A lone histidine stands out on this target, a helix-turn-helix domain-containing protein from Pseudomonadota, in a site otherwise rich in arginines. A 94-residue minibinder rests its third helix against that histidine, while its second helix and a long loop cover the surrounding surface.

Target sequence: MPETSARALFAARLAQARQLRGLSQRALGDRMGLGKDKGSSRINRYEHQVTAIGFDNLDKLAEVLDVPIAYLVAENPAMADGILELSRANAAEQERLVRALRALLASPPLAEAIARVAAAPDEERSRLAEALSGLLAPPAKKRGK

Starting binder: SENLEKLSADELYEILKKLAKESKKLFPITVEDVEDQLKPYLKYKKRKKKNPNLPPPPAEAPEGDDEQSEEQFAHVFRNYIRQLRELRRLLRQQ

All structures and binding effects described here are computed, and none is measured in a laboratory. Each step mutates the template, meaning the best design so far. Mutated residues always belong to the binder.

Problem 1. In helix 2, Asp36 forms a salt bridge with target Arg26 and a hydrogen bond with target Ser40. In the loop, Pro62 grazes target Thr51, and Gln68 grazes target Ser41 and Arg45. What does Asp36→Tyr/Pro62→Ile/Gln68→Glu do?

Solution. The variant ranks far worse than the template, and the model cannot place it reliably. Losing the negative charge beside target Arg26 is a plausible cause, though the mutations are not tested separately.

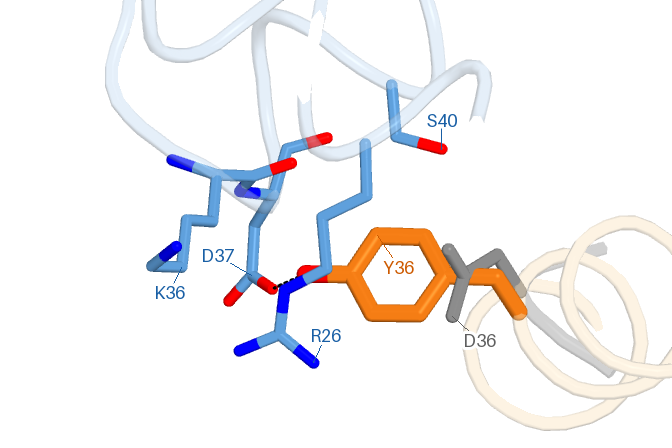
Asp36→Tyr near target Arg26 and Ser40, with the old side chain gray, the new one orange and target residues blue. Dashes in these pictures mark polar contacts in a single prediction; the description keeps to bonds found in a majority of the models.

Problem 2. Asp33 in helix 2 pairs with target Arg18 and hydrogen-bonds to the target's Gln25 backbone. Loop residue Glu63 hydrogen-bonds to target Tyr46, Asn57 and the Gly54 backbone. Gly64 brushes target Arg42, and Lys39 in helix 2 has no steady partner. How does Asp33→Ser/Lys39→Trp/Glu63→Leu/Gly64→Glu fare?

Solution. It is predicted to weaken binding greatly, and no dependable pose emerges. Serine lacks the charge for a salt bridge and leucine's side chain cannot accept hydrogen bonds, so both polar anchors probably suffer.

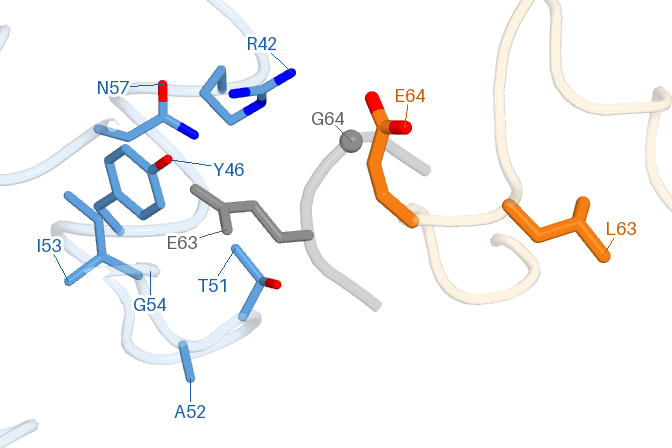
Glu63→Leu/Gly64→Glu, overlaid on the template's pose, near target Arg42, Tyr46 and Asn57.

Problem 3. Gln72 in helix 3 lies against target Val50. What follows from Asp36→Ala/Glu63→Asp/Gln72→Ser, which also shortens the partners of target Arg26 and Tyr46?

Solution. This design scores far below the template, with its placement uncertain. Alanine gives up a charge, and the shorter side chains may struggle to reach the target.

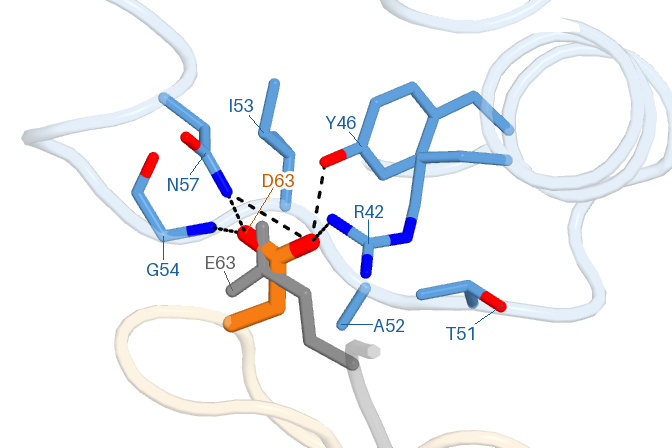
Glu63→Asp beside target Tyr46, Gly54 and Asn57.

Problem 4. Asp36→Pro/Lys39→Val/Glu63→Val replaces the acids facing target Arg26 and Tyr46, along with the unpartnered lysine. How do nonpolar residues do here?

Solution. By the model, the variant is much less likely to bind, and it finds no settled position. Neither acid's side-chain bonds can survive, and proline may also distort helix 2.

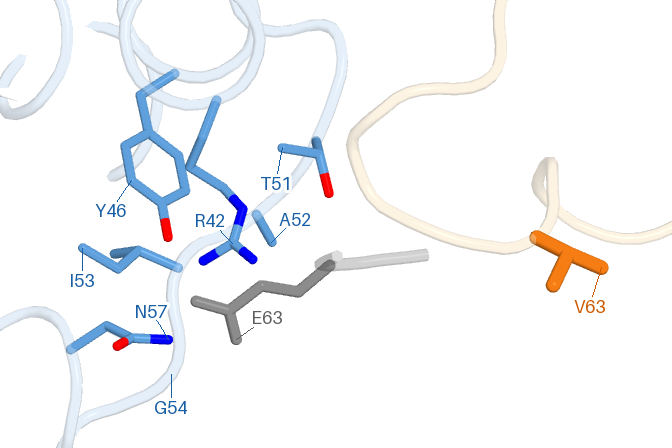
Glu63→Val, overlaid on the template's pose, near target Tyr46, Ile53 and Asn57.

Problem 5. Ile29 in helix 2 rests on target Gly22 and Ser24. The loop backbone hydrogen-bonds to target Thr51 through Ala61, and to target Arg45 through Asp65. What comes of Ile29→His/Ala61→Glu/Asp65→Glu?

Solution. Affinity is expected to fall sharply. Without a trustworthy pose the cause is unclear, but histidine may fit poorly in isoleucine's place, or the added acid may unsettle an already acidic loop.

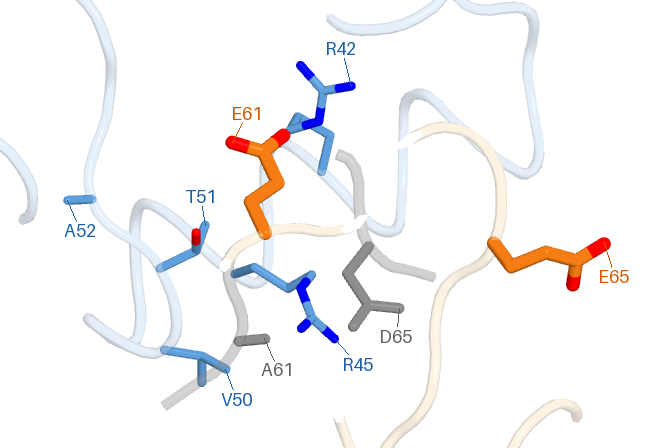
Ala61→Glu/Asp65→Glu, overlaid on the template's pose, near target Arg45 and Thr51.

Problem 6. Besides its hydrogen bonds, Glu63 nestles against target Ile53 and Asn57. Ala61 holds target Thr51, while Lys39 is free. Where does Lys39→Asp/Ala61→Asn/Glu63→Leu rank?

Solution. It ranks worse than the template. Leu63 only skims target Arg42, Asn61 hardly reaches target Thr51, and Asp39 finds no partner. The vanished network around position 63 is the likeliest cost.

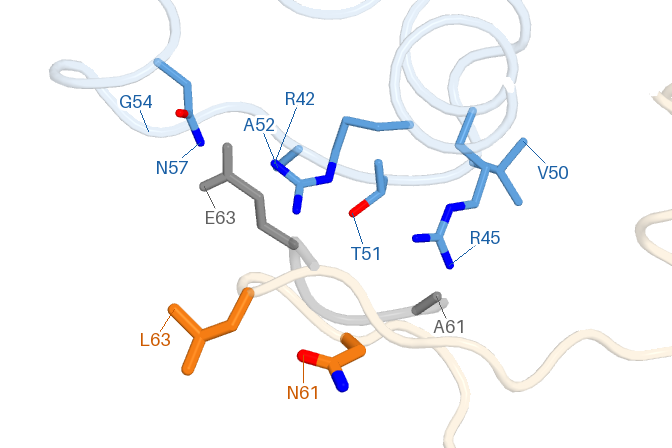
Glu63→Leu/Ala61→Asn with target Arg42, Thr51 and Asn57.

Problem 7. Asn79 in helix 3 leans on target His48 and hydrogen-bonds to it. What happens with Asp33→Asn/Lys39→Glu/Asn79→Arg, which also neutralizes the partner of target Arg18?

Solution. Predicted binding is far weaker, and the complex is poorly defined. Asparagine keeps aspartate's shape without its charge, and a long, positive arginine may be awkward beside the target histidine. Either could be responsible.

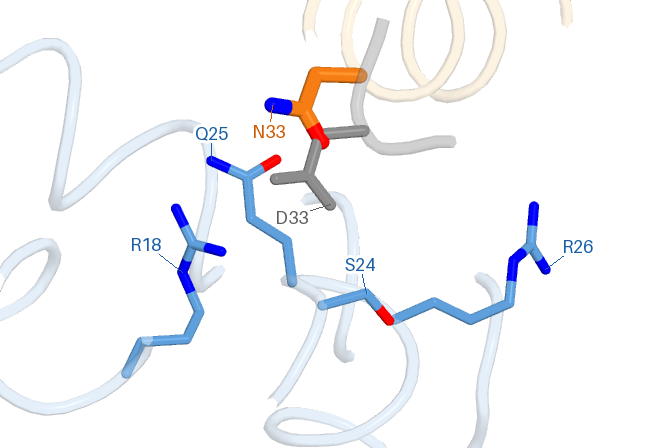
Asp33→Asn beside target Arg18 and Gln25.

Problem 8. The backbone of loop residue Glu67 hydrogen-bonds to target Arg45, which Gln68 touches lightly. With Asp33 still paired to target Arg18, what does Asp33→Leu/Glu67→Asp/Gln68→Arg do?

Solution. It scores far below the template and yields no reliable pose. Leucine cannot form the salt bridge, and target Arg45 may repel the new arginine.

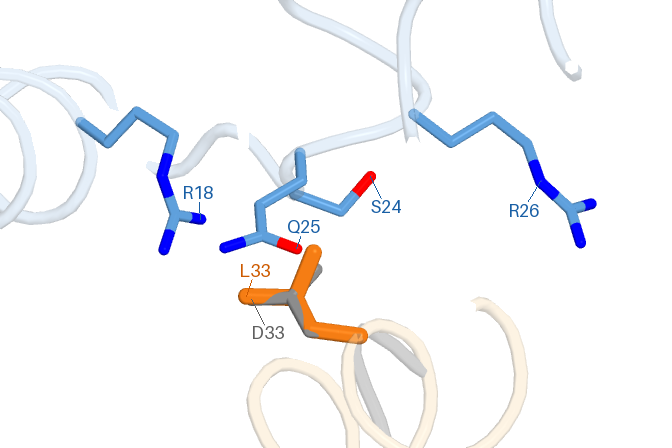
Asp33→Leu, overlaid on the template's pose, near target Arg18 and Gln25.

Problem 9. Loop residue Glu60 forms a salt bridge with target Arg7. How does Asp33→Gln/Glu60→Arg/Glu67→Phe fare, given that it also replaces the acids at target Arg18 and Arg45?

Solution. The model finds binding much less likely and settles on no arrangement. Removing so much negative charge probably suits this arginine-rich surface poorly.

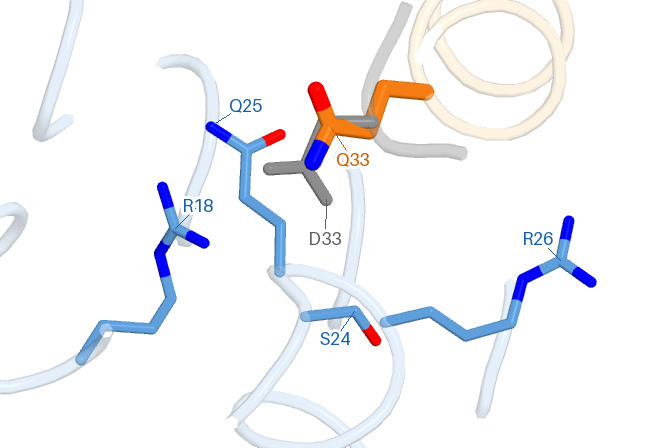
Asp33→Gln with target Arg18, Ser24 and Gln25.

Problem 10. Gln37 in helix 2 contacts target Asn44, and Asp66 in the loop contacts target Lys38. What results from Asp36→Ser/Gln37→Ala/Glu63→Asp/Asp66→Pro, which again alters the partners of target Arg26 and Tyr46?

Solution. The set is expected to reduce affinity, so the starting design remains the template. Ser36 bonds to target Ser40 but loses the salt bridge, and Ala37 scarcely meets target Asn44. Asp63 retains the bonds to target Tyr46, Gly54 and Asn57. Nearby, Pro66 rests on target Thr51, Ala61 loses its bond there, and Asp65 gains a salt bridge with target Arg45. The rearranged loop apparently does not offset the losses in helix 2.

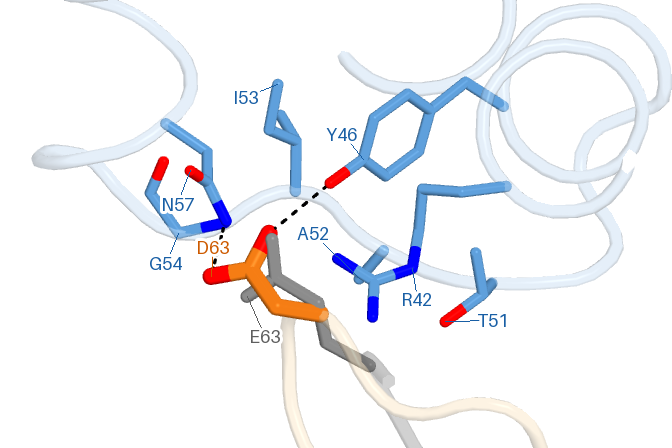
Glu63→Asp among target Arg42, Tyr46, Ala52 and Asn57.

Problem 11. Tyr80 in helix 3 lies against target His48 and hydrogen-bonds to target Gln25, Asn44 and His48. What does Tyr80→Gln do alone?

Solution. It is predicted to strengthen binding, and the variant becomes the template. Gln80 only brushes target Asn44 and His48, so the contacts do not explain the gain. Perhaps the bulky ring hinders the seating of its neighbors.

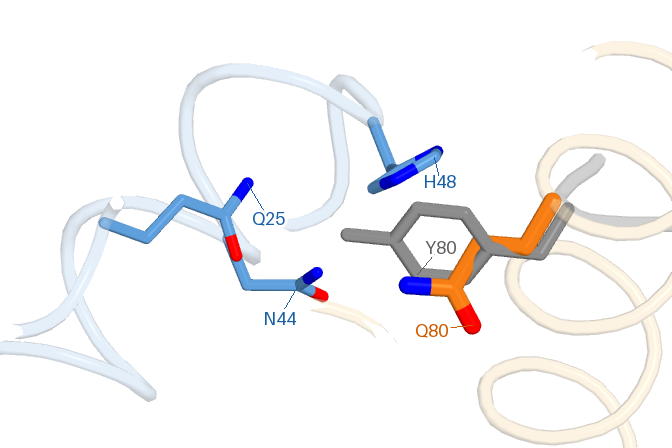
Tyr80→Gln beside target Gln25, Asn44 and His48.

Problem 12. Gln68 now rests on target Arg45, to which the Asp65 backbone also bonds. Lys48 in helix 2 and Leu90 in helix 3 make no lasting target contact. How does Lys48→Arg/Asp65→Asn/Gln68→Tyr/Leu90→Gln compare?

Solution. It scores above the template, and all four mutations are carried forward. Tyr68 stays against target Arg45 and adds hydrogen bonds to target Asn44 and the Ser41 backbone. Asn65 keeps the backbone bond, while Arg48 and Gln90 remain unengaged. Tyrosine, with a flat ring and a polar tip, plausibly helps, although this step does not isolate it.

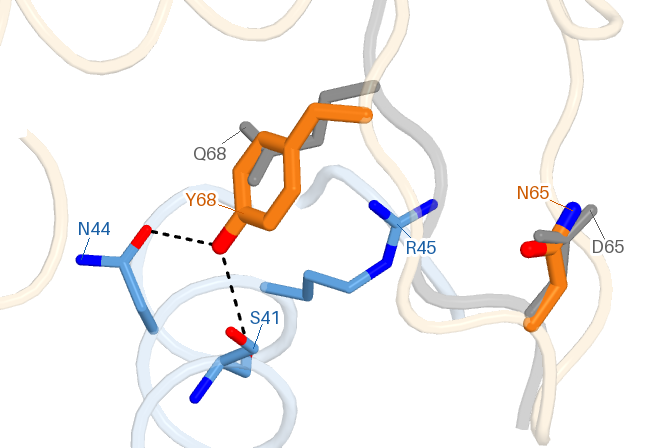
Gln68→Tyr/Asp65→Asn with target Ser41, Asn44 and Arg45.

Problem 13. Pro40 sits in helix 2 without a steady target partner. What is the effect of Pro40→Val?

Solution. The variant ranks far worse, cannot be placed with confidence and is set aside. No lost contact accounts for this. An effect on helix shape, dependent on the rest of the sequence, is possible.

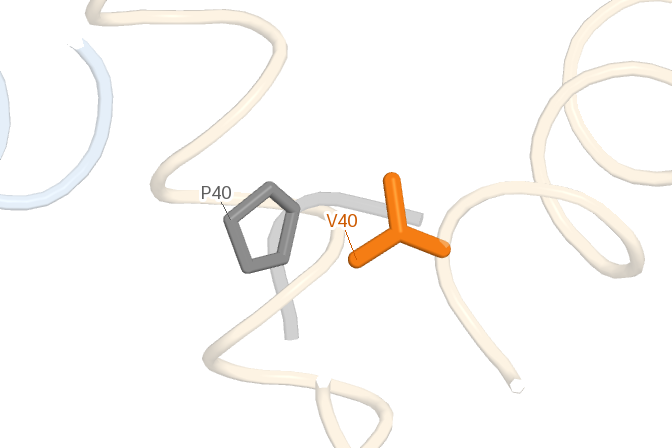
Pro40→Val, overlaid on the template's pose, with no target residue close enough to draw.

Problem 14. Loop residue Asn51 also lacks a lasting target contact. What about Asn51→His?

Solution. Predicted binding is about the same, and the template stays. His51 remains unengaged, which may explain the tolerance, although Asp33 picks up contact with target Ser24.

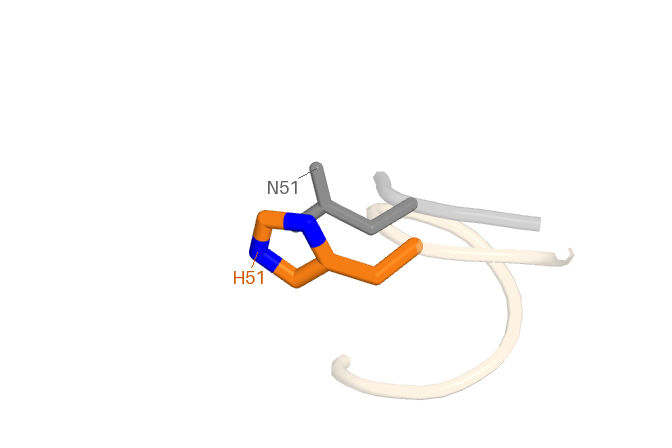
Asn51→His, with no target residue close enough to draw.

Problem 15. Gly64 grazes target Arg42, while neither Pro40 nor helix 3 residue Ala74 engages the target. How does Pro40→Val/Gly64→Asp/Ala74→Leu fare?

Solution. The combination is expected to enhance affinity and becomes the template. Val40 just reaches target Ser41, Asp64 only brushes target Arg42, and Leu74 has no steady partner. In helix 2, Glu32 gains packing and a salt bridge with target Arg26, and Gln37 gains a hydrogen bond to target Ser40. The helix may sit differently, and the extra acid may suit the positive surface. Since Val40 alone ranks far worse, its effect evidently depends on one or both companions.

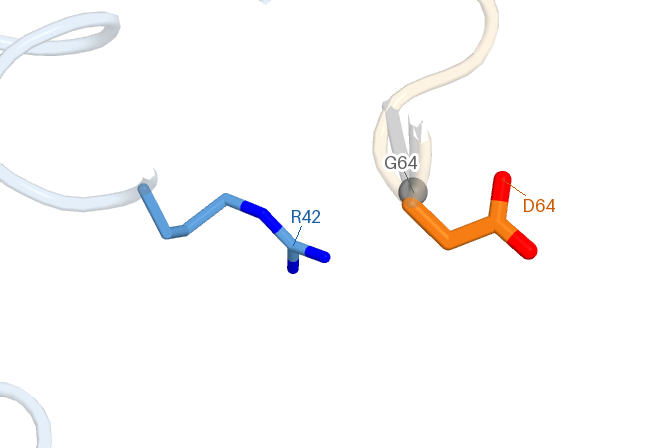
Gly64→Asp beside target Arg42.

Problem 16. In the loop, Ala59 is free, Pro62 skims target Thr51, and the Asn65 backbone bonds to target Arg45. Gln80 lightly touches target Asn44 and His48. What does Ala59→Pro/Pro62→Ser/Asn65→Tyr/Gln80→Met do?

Solution. It scores far below the template and is dropped. The mutated positions keep much the same contacts, but Gln72 loses a hydrogen bond to target Arg45 while Asp64 gains a salt bridge with target Arg42. That trade hardly explains so large a fall. Relocating a proline may change the loop's preferred shape.

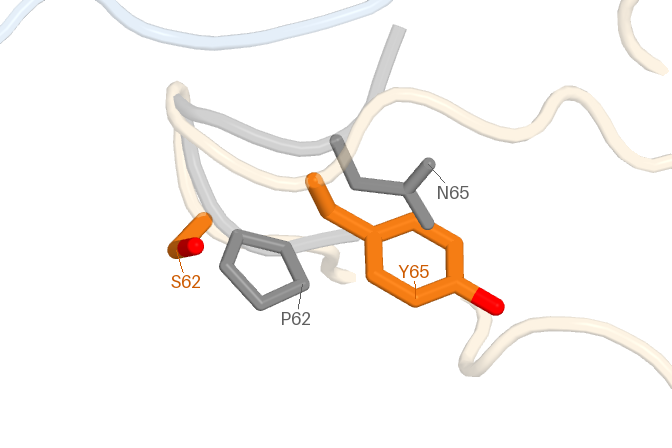
Asn65→Tyr/Pro62→Ser, with no target residue close enough to draw.

Problem 17. Asp33 engages target Arg18, Ser24 and Gln25, Ala61 grazes target Arg45 and Thr51, and Tyr68 spans target Ser41, Asn44 and Arg45. What follows from Asp33→Pro/Ala61→Leu/Tyr68→Lys?

Solution. By the model, binding is far less likely, so the template stands. No credible pose appears. Proline removes the charge and may bend helix 2, while lysine brings a positive charge toward target Arg45.

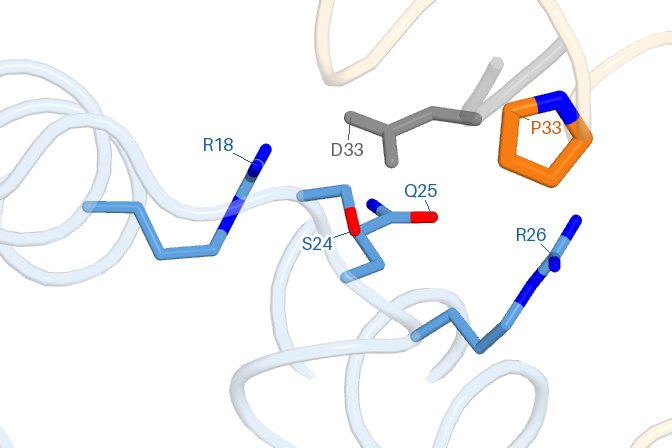
Asp33→Pro, overlaid on the template's pose, near target Arg18, Ser24 and Gln25.

The best design comes from step 15. It carries Pro40→Val/Lys48→Arg/Gly64→Asp/Asp65→Asn/Gln68→Tyr/Ala74→Leu/Tyr80→Gln/Leu90→Gln, ranks far better than the start and has a confidently predicted interface.

Final binder: SENLEKLSADELYEILKKLAKESKKLFPITVEDVEDQLKVYLKYKKRRKKNPNLPPPPAEAPEDNDEYSEEQFLHVFRNQIRQLRELRRQLRQQ

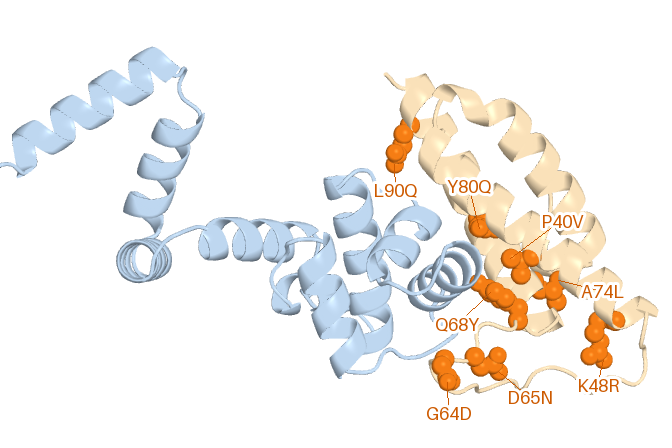
The whole final complex, with the target pale blue, the binder pale orange and side chains that differ from the start as orange spheres.

The predictions favor a binder that meets this target's arginines with acids. Binder Asp33 pairs with target Arg18, binder Glu32 and Asp36 with target Arg26, and binder Asp66 with target Arg42. Binder Glu63 supplies a carboxylate for target Tyr46, Asn57 and the Gly54 backbone. Every variant altering position 33, 36 or 63 ranks lower, though always with other mutations present.

Around those acids, the favored binder combines packing with hydrogen bonds. Its nonpolar Ile29 covers target Gly22 and Ser24, and its Gln37 bonds to target Ser40. Its Tyr68 ring, Gln72 amide and backbone at positions 65 and 67 hold target Arg45, while its His75, Val76 and Asn79 surround target His48. At binder position 80, glutamine is preferred to tyrosine despite touching less.

The predictions argue against stripping the anchoring acids or adding positive charge near the target's arginines. They also advise caution in adding or removing prolines, since even one without a target contact can matter, in a way that depends on the accompanying mutations.